Researcher: The target is the bacterial peptide methionine sulfoxide reductase MsrA: MNKTEKAVFGGGCFWCTEAIFKRVKGVVSVTPGYAGGEVPHPTYEQVCRGTTGHAEVIEVEYDPQVVSYADLLQVFWYAHDPTTLDRQGNDIGKQYRSIILYASEEQKKQAEASLKNADQSGMFQKPIVTRVEKLEAFFPAEDYHMDYFANNPDQPYCRAVISPKVQHFLRDHMDVLKESD

The starting nanobody is: EVQLVESGGGLVQPGGSLRLSCAASGFTFLYRDVIGWVRRAPGKGEELVARLFPNIGDTSYADSVKGRFTISADISKNTAYLQMNSLRVEDTAVYYCAKGLIGYYGDDNEFDRWGQGTLVTVSS

Here is the predicted structure of the unmutated complex.
Amino acid sequence: MNKTEKAVFGGGCFWCTEAIFKRVKGVVSVTPGYAGGEVPHPTYEQVCRGTTGHAEVIEVEYDPQVVSYADLLQVFWYAHDPTTLDRQGNDIGKQYRSIILYASEEQKKQAEASLKNADQSGMFQKPIVTRVEKLEAFFPAEDYHMDYFANNPDQPYCRAVISPKVQHFLRDHMDVLKESD
Amino acid sequence: EVQLVESGGGLVQPGGSLRLSCAASGFTFLYRDVIGWVRRAPGKGEELVARLFPNIGDTSYADSVKGRFTISADISKNTAYLQMNSLRVEDTAVYYCAKGLIGYYGDDNEFDRWGQGTLVTVSS
């Protein structure tokens, strides 16, 4: 029985990031939610209106003996476009910003090093604009957001936006995936 | 104070056209909204005639109006539209604009705000 650790990332719509990270080897659970703003206990509608300061984020619970925080950061760079300020594709607003919310000084150091390496690697044509900020509070999203893509694969946004991103990730990054399909 | 206001209804001959407008007041339409037009004819229930997901451009229509009606929105003008062509007597109804958030799900309705409706009468 291994102790788990937690990491918090924002990279656009949390349905998409949830769908990707739950497929990663060593990830125990993924919880969509809100963080990075000041309004406590926000609703999805409040966050979508852009009035709370929160980002859509995921809280990733992982087994550090199987996957490291540094490995999760690499998944993070592969999972979204970190070069667009306050948006992800056609999802426009501060709630869709690229953000790493660290819970410790060790996470901060690793996040900053990973960002520098990704920015220098040439994997993106534009500078990375990801914020690295201290995690103050994480608010789980409403229950109907949990496992949204798995439960709603035919929903128009899921088919048009999420499914292509997930399929691309699965094809290109098989080495980080869980053994099952 | 927060409301959707429909306009553009009226009397029209069969085969004619109308364009309905729906202006949002006290809030703005978001690209992550779901926008719909719902109609109620006398003695009949509600029918969702058109639905739009602005952020992906996805639209859907009831079979009764496919090829004749077009839903659209201009987010910069905070207005949604229903273009109704080749109108038939059966299209006579009160037309309601509605919106909700993408991903919101309830057993009854994906829309959380409704207009008061605009009457469309198709008759010779």
């Amino acid at each position: 029985m291994n102790k788990t650790e937690k990491a918090v990332f924002g990279g656009g719509c949390f349905w998409c990031t949830e769908a990707i990270f739950k497929r990663v080897k060593g990830v125990v659970s993924v919880t969509p939610g809100y963080a990075g703003g000041e309004v406590p206990h926000p609703t999805y509608e409040q966050v979508c209106r852009g009035t709370t300061g929160h980002a859509e984020v995921i809280e990733v619970e992982y087994d550090p003996q199987v996957v490291s925080y540094a490995d999760l950061l690499q998944v993070f760079w592969y999972a979204h476009d970190p070069t667009t300020l306050d948006r992800q594709g056609n999802d426009i607003g501060k709630q869709y910003r690229s953000i790493i919310l660290y819970a410790s000084e060790e996470q901060k150091k690793q996040a900053e090093a990973s960002l520098k390496n990704a920015d220098q690697s040439g994997m993106f044509q534009k500078p990375i604009v990801t914020r690295v900020e201290k995690l103050e509070a994480f608010f789980p999203a409403e229950d109907y957001h949990m496992d949204y893509f798995a439960n709603n694969p035919d929903q128009p946004y899921c088919r048009a936006v999420i499914s292509p991103k997930v399929q691309h990730f699965l094809r290109d990054h098989m080495d980080v995936l869980k053994e099952s399909d | 104070e927060v409301q959707l206001v429909e306009s553009g209804g009226g009397l029209v001959q069969p085969g004619g056209s109308l364009r309905l407008s729906c202006a949002a007041s006290g809030f703005t339409f978001l690209y992550r909204d779901v926008i719909g037009w719902v109609r109620r004819a006398p003695g009949k229930g509600e029918e969702l005639v058109a639905r739009l997901f602005p952020n992906i451009g996805d639209t859907s229509y009831a079979d009764s109006v496919k090829g004749r009606f077009t839903i659209s929105a201009d987010i910069s003008k905070n207005t949604a539209y229903l273009q109704m062509n080749s109108l038939r007597v059966e299209d006579t109804a009160v037309y309601y604009c509605a919106k909700g958030l993408i991903g919101y799900y309830g057993d009854d309705n994906e829309f959380d705000r409704w207009g008061q409706g605009t009457l469309v009468t198709v008759s010779s």

Numbering each chain sequentially, how does it sit?

Modeller: The structures and binding effects here all come from prediction, so they are plausible estimates, not measurements. Binder R32 in CDR1 forms a salt bridge with target D91 and hydrogen bonds to target Y44 and Y157. In CDR2, N55 bonds to target N90 and D91, while F53, I56 and D58 gather around target P156. CDR3 lays L101, I102 and Y104 across a largely aromatic surface that includes target W15, Y44 and Y144.

Researcher: What does F53T/G103W do?

Modeller: Binder F53 rests on target P156, and G103 grazes target W15, Y144 and Y148. Computed binding falls sharply, and no reliable pose emerges. Lost aromatic packing or crowding by tryptophan could be responsible.

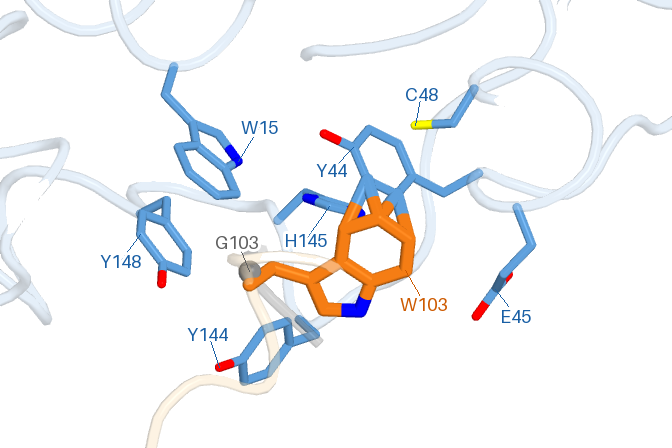
G103W near target W15, Y144 and Y148, with the old residue gray, the new one orange and target residues blue. Each close-up shows one of several predicted models, with close polar atoms joined by dashes; some don't hold up in repeat predictions, and the text doesn't count them.

Researcher: And I102V/Y104F?

Modeller: Binder I102 lies against target W15 and Y157, and Y104 against target Y144. Computed binding goes down. V102 keeps the same partners, but F104 only brushes Y144, and binder R32 loses its bond to Y157. Trimming both side chains may loosen the fit.

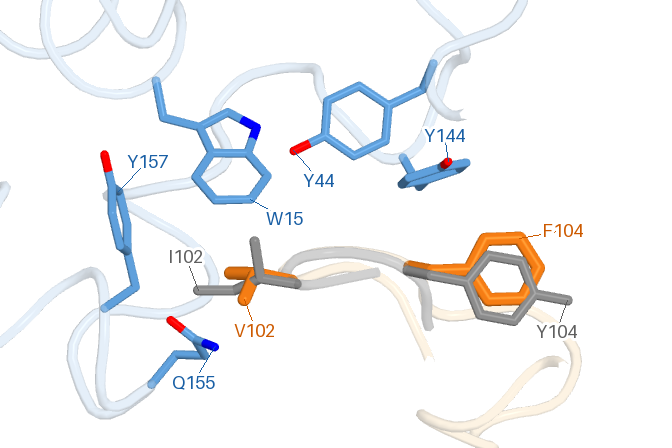
I102V/Y104F with target W15, Y144 and Y157.

Researcher: How about R32Y/F53V?

Modeller: Binder R32 holds the salt bridge to target D91, and F53 covers target P156. This step brings a large drop in computed binding, with no dependable pose. Tyrosine cannot replace arginine's charge, a likely cost, though the smaller valine may contribute.

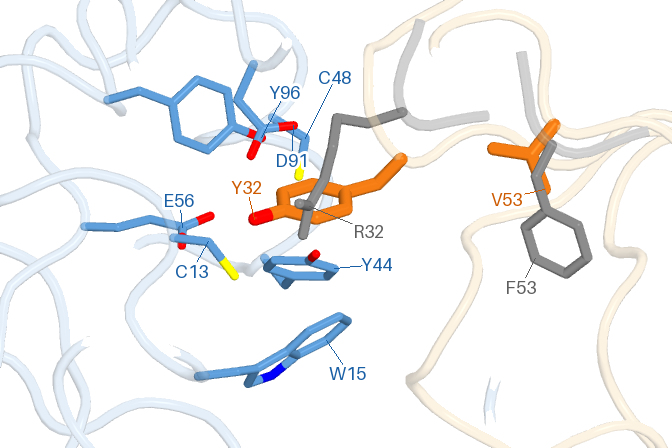
R32Y/F53V laid onto the baseline pose, near target Y44, D91 and Y96.

Researcher: What happens with L30Y/D58L?

Modeller: Binder L30 touches target C48 and R49, and D58 touches target P156. Computed binding goes far down. The nanobody cannot be placed with confidence, so no contacts explain which mutation matters.

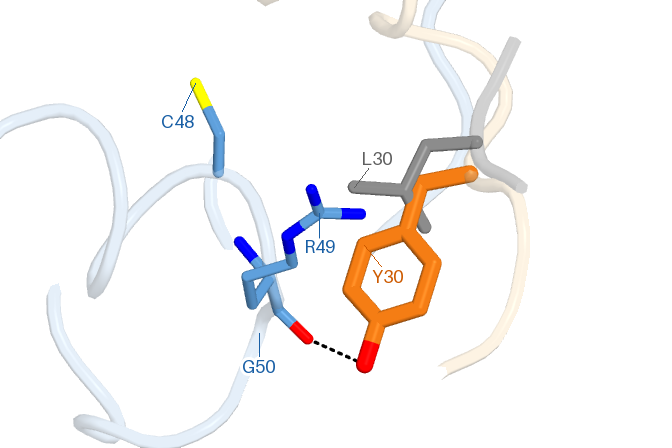
L30Y beside target C48, R49 and G50.

Researcher: And L30I?

Modeller: This changes the same leucine against target C48 and R49. Computed binding is essentially unchanged, so the start remains the baseline. Isoleucine keeps both contacts, presumably because it is similarly sized and equally nonpolar.

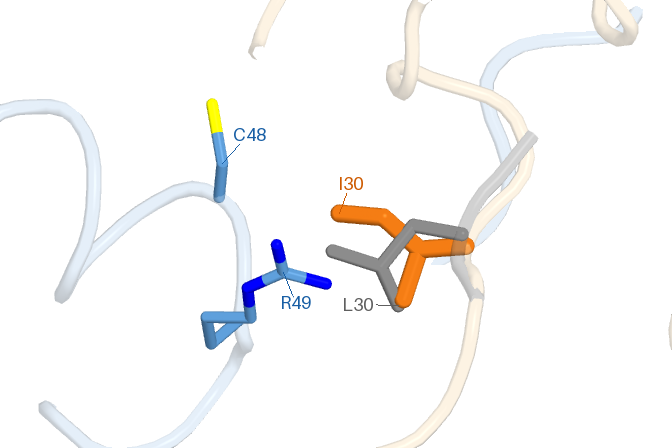
L30I beside target C48 and R49.

Researcher: What about L30I/G103A?

Modeller: That swap is joined by one at binder G103, which skims target W15, Y144 and Y148. Computed binding goes up, and both mutations enter the baseline. A103 nestles against target W15 and Y44, and its backbone bonds to Y144 and Y148. Binder I102 also gains a backbone bond to target Q155. Since L30I alone is neutral, alanine probably deserves the credit: its methyl may fill a small hollow while steadying the loop.

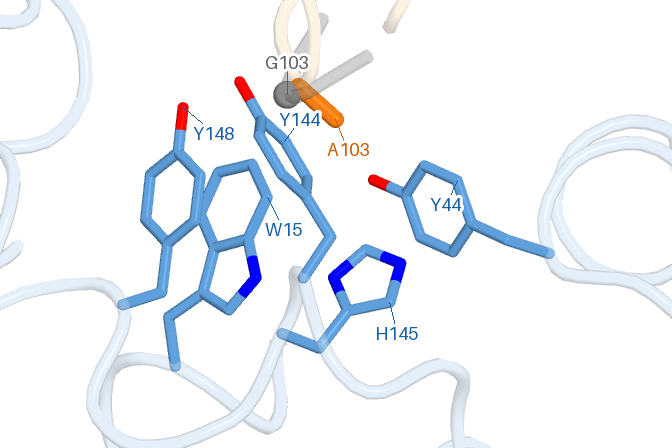
G103A among target W15, Y44, Y144 and Y148.

Researcher: How does L101W/I102D fare?

Modeller: Binder L101 sits on target Y44 and E45, and I102 on target W15 and Y157. Computed binding declines. W101 keeps its partners and adds target C48, but D102 retains only the backbone bond to target Q155. Putting a charge where a hydrophobic side chain met aromatic rings is the likelier cost.

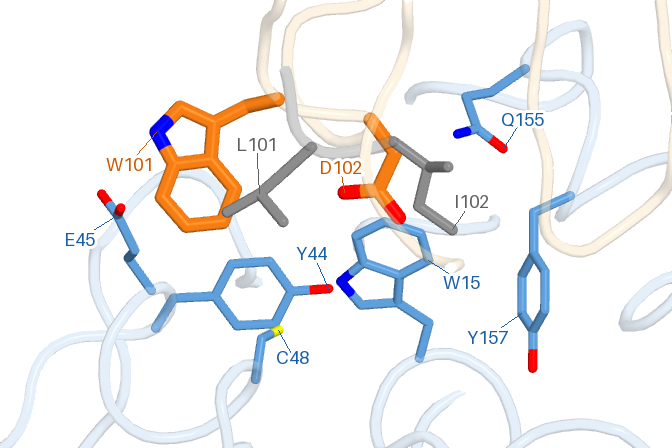
L101W/I102D with target W15, Y44, E45 and Y157.

Researcher: And A103W?

Modeller: Binder A103 fits against target W15 and Y44. With this single mutation, computed binding drops steeply. Tryptophan reaches further, to target E142 and H145, but binder N55 loses its bonds to target N90 and D91, and binder D107 its bond to target Y144. The bulky ring seems to gain local contact by displacing other parts of the interface.

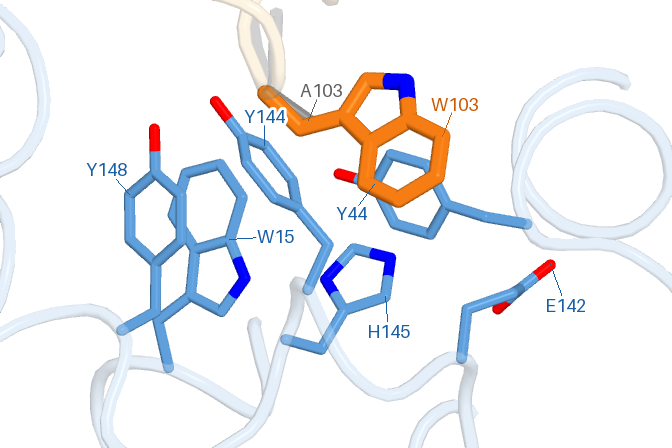
A103W among target W15, Y44, E142 and H145.

Researcher: What does Y31N do?

Modeller: Binder Y31 leans on target I92. Computed binding rises, making this the baseline. N31 hydrogen bonds to the backbone of target N90, and binder F53 picks up target Q155. A short, neutral amide appears to suit this target loop better than a large ring.

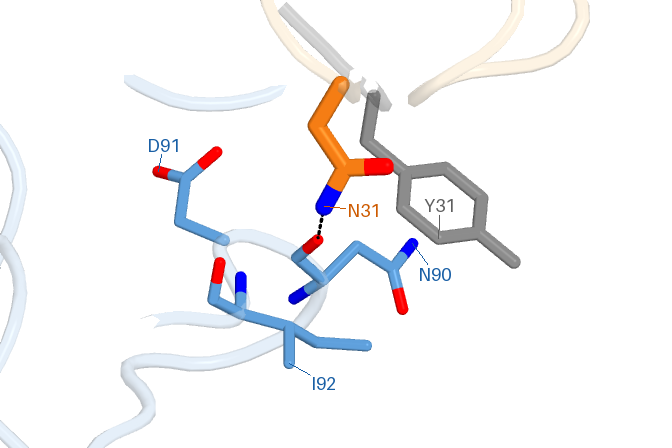
Y31N beside target N90, D91 and I92.

Researcher: What about L101F/Y104D?

Modeller: Binder L101 covers target Y44 and E45, while Y104 meets target Y144. The pair sends computed binding far down. F101 keeps only E45, and D104 has no lasting partner. Both lose packing against a target tyrosine, so either could be responsible.

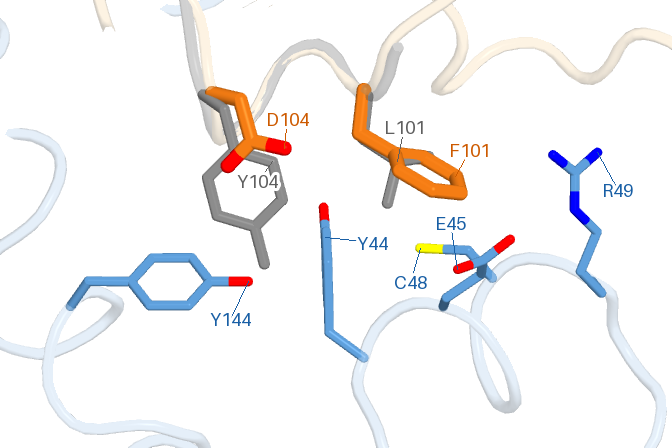
L101F/Y104D with target Y44, E45 and Y144.

Researcher: And N31Y/A103L?

Modeller: Binder N31 bonds to target N90, and A103 lies against target W15 and Y44. Computed binding goes down heavily. Y31 finds no stable contact, while L103 touches more of the aromatic cluster but loses its backbone bond to target Y144. Undoing Y31N probably costs something, and leucine, like tryptophan, may be too large at 103.

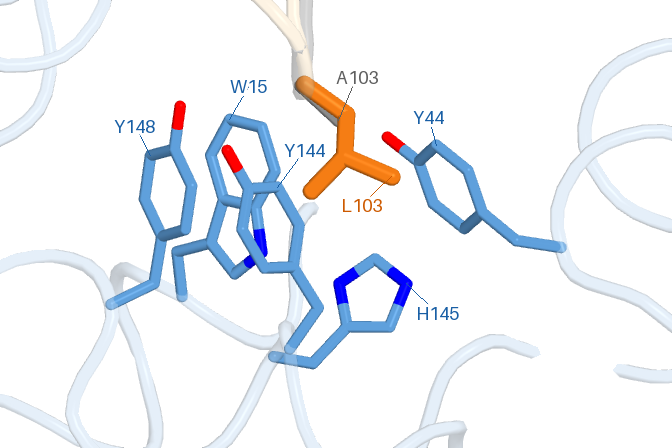
A103L among target W15, Y44, Y144 and Y148.

Researcher: What comes of D58F/I102L?

Modeller: Binder D58 contacts target P156, and I102 contacts target W15 and Y157. Computed binding goes up, and both mutations join the baseline. The new residues keep those partners. Elsewhere, binder L101 gains packing on target C48 and binder D107 on target Y144, while binder R32 and F53 shed some. Phenylalanine may suit proline's nonpolar ring better than aspartate does, or leucine may fit the aromatics better; this step cannot separate them.

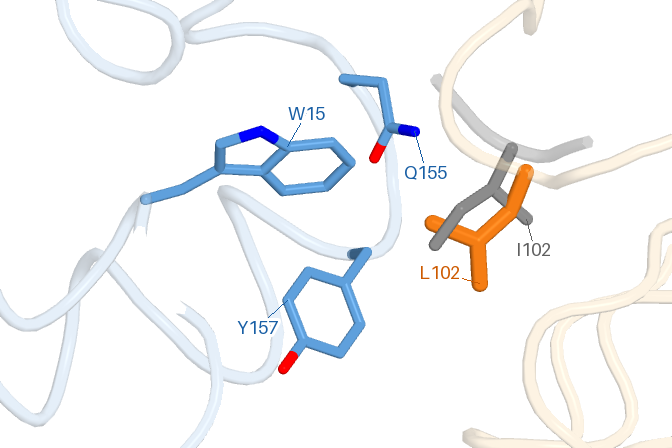
I102L with target W15, Q155 and Y157.

Researcher: How about N31D/I56V?

Modeller: Binder N31 bonds to the backbone of target N90, and I56 spans target P156, Y157 and A160. The result is lower computed binding. D31 bonds to the backbone of target I92 but sits near the likewise negative target D91, and V56 reaches only A160. Repulsion and thinner packing are both plausible causes.

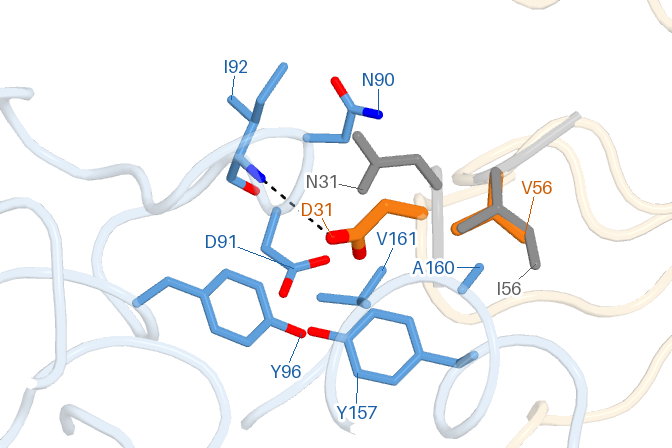
N31D/I56V with target D91, I92, Y157 and A160.

Researcher: And R32Y/A103E?

Modeller: Binder R32 links target D91, Y44 and Y157, and A103 tucks against target W15 and Y44. Computed binding plunges, leaving no trustworthy pose. Removing the salt bridge and pushing a longer, charged side chain among the aromatics could each hurt.

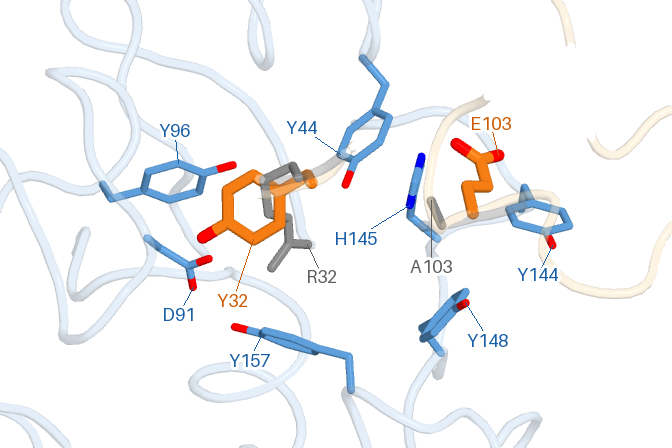
R32Y/A103E laid onto the baseline pose, near target Y44, D91, Y144 and Y157.

Researcher: What does I30W/N55R do?

Modeller: Binder I30 rests on target C48 and R49, while N55 bonds to target N90 and D91 and touches target Y157. Computed binding goes down. W30 moves over to target N90 and I92, and R55 forms a salt bridge with D91 but leaves Y157. Binder T28, N31 and R32 lose their respective bonds to target R49, N90 and Y44, suggesting that the disturbance to CDR1 outweighs the new charge pair.

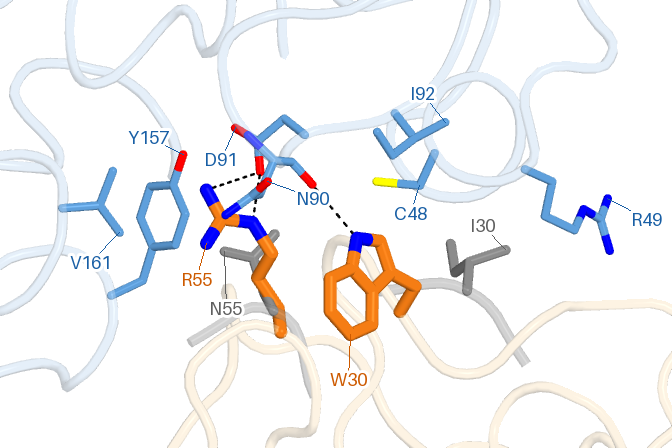
I30W/N55R with target C48, R49, N90, D91 and I92.

Researcher: Which design comes out best overall?

Modeller: The one carrying L30I/Y31N/D58F/I102L/G103A, with computed binding far above the start and a confidently predicted interface: EVQLVESGGGLVQPGGSLRLSCAASGFTFINRDVIGWVRRAPGKGEELVARLFPNIGFTSYADSVKGRFTISADISKNTAYLQMNSLRVEDTAVYYCAKGLLAYYGDDNEFDRWGQGTLVTVSS

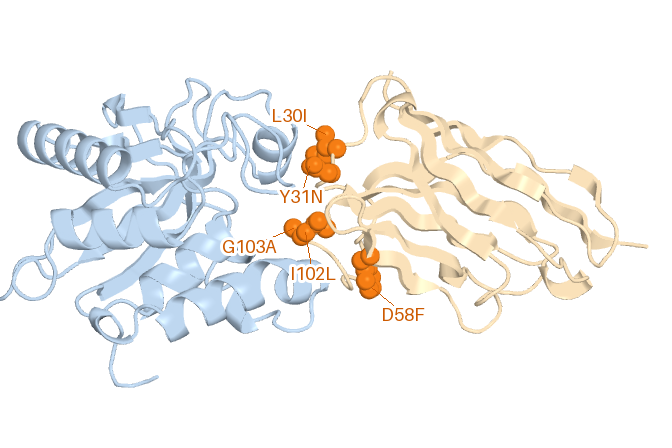
The final complex, with the target pale blue, the binder pale orange and side chains that differ from the start as orange spheres.

Researcher: So what does this target want from a binder?

Modeller: The predictions favor polar partners for the target loop around N90 and D91: arginine at binder position 32 for the salt bridge, with neutral asparagines at 31 and 55. On the target's aromatic surface they favor close hydrophobic fit, with binder leucines at 101 and 102, tyrosine at 104 and, most clearly, a small alanine at 103. Binder F53, I56 and F58 give target P156 a nonpolar cover, and either leucine or isoleucine at 30 suits target C48 and R49.

They disfavor bulk at binder position 103, even when it adds contacts. Paired mutations also argue, less firmly, against acids at 31 and 102 through 104, large aromatics at 30 or 101, smaller side chains at 53 or 56, and giving up R32.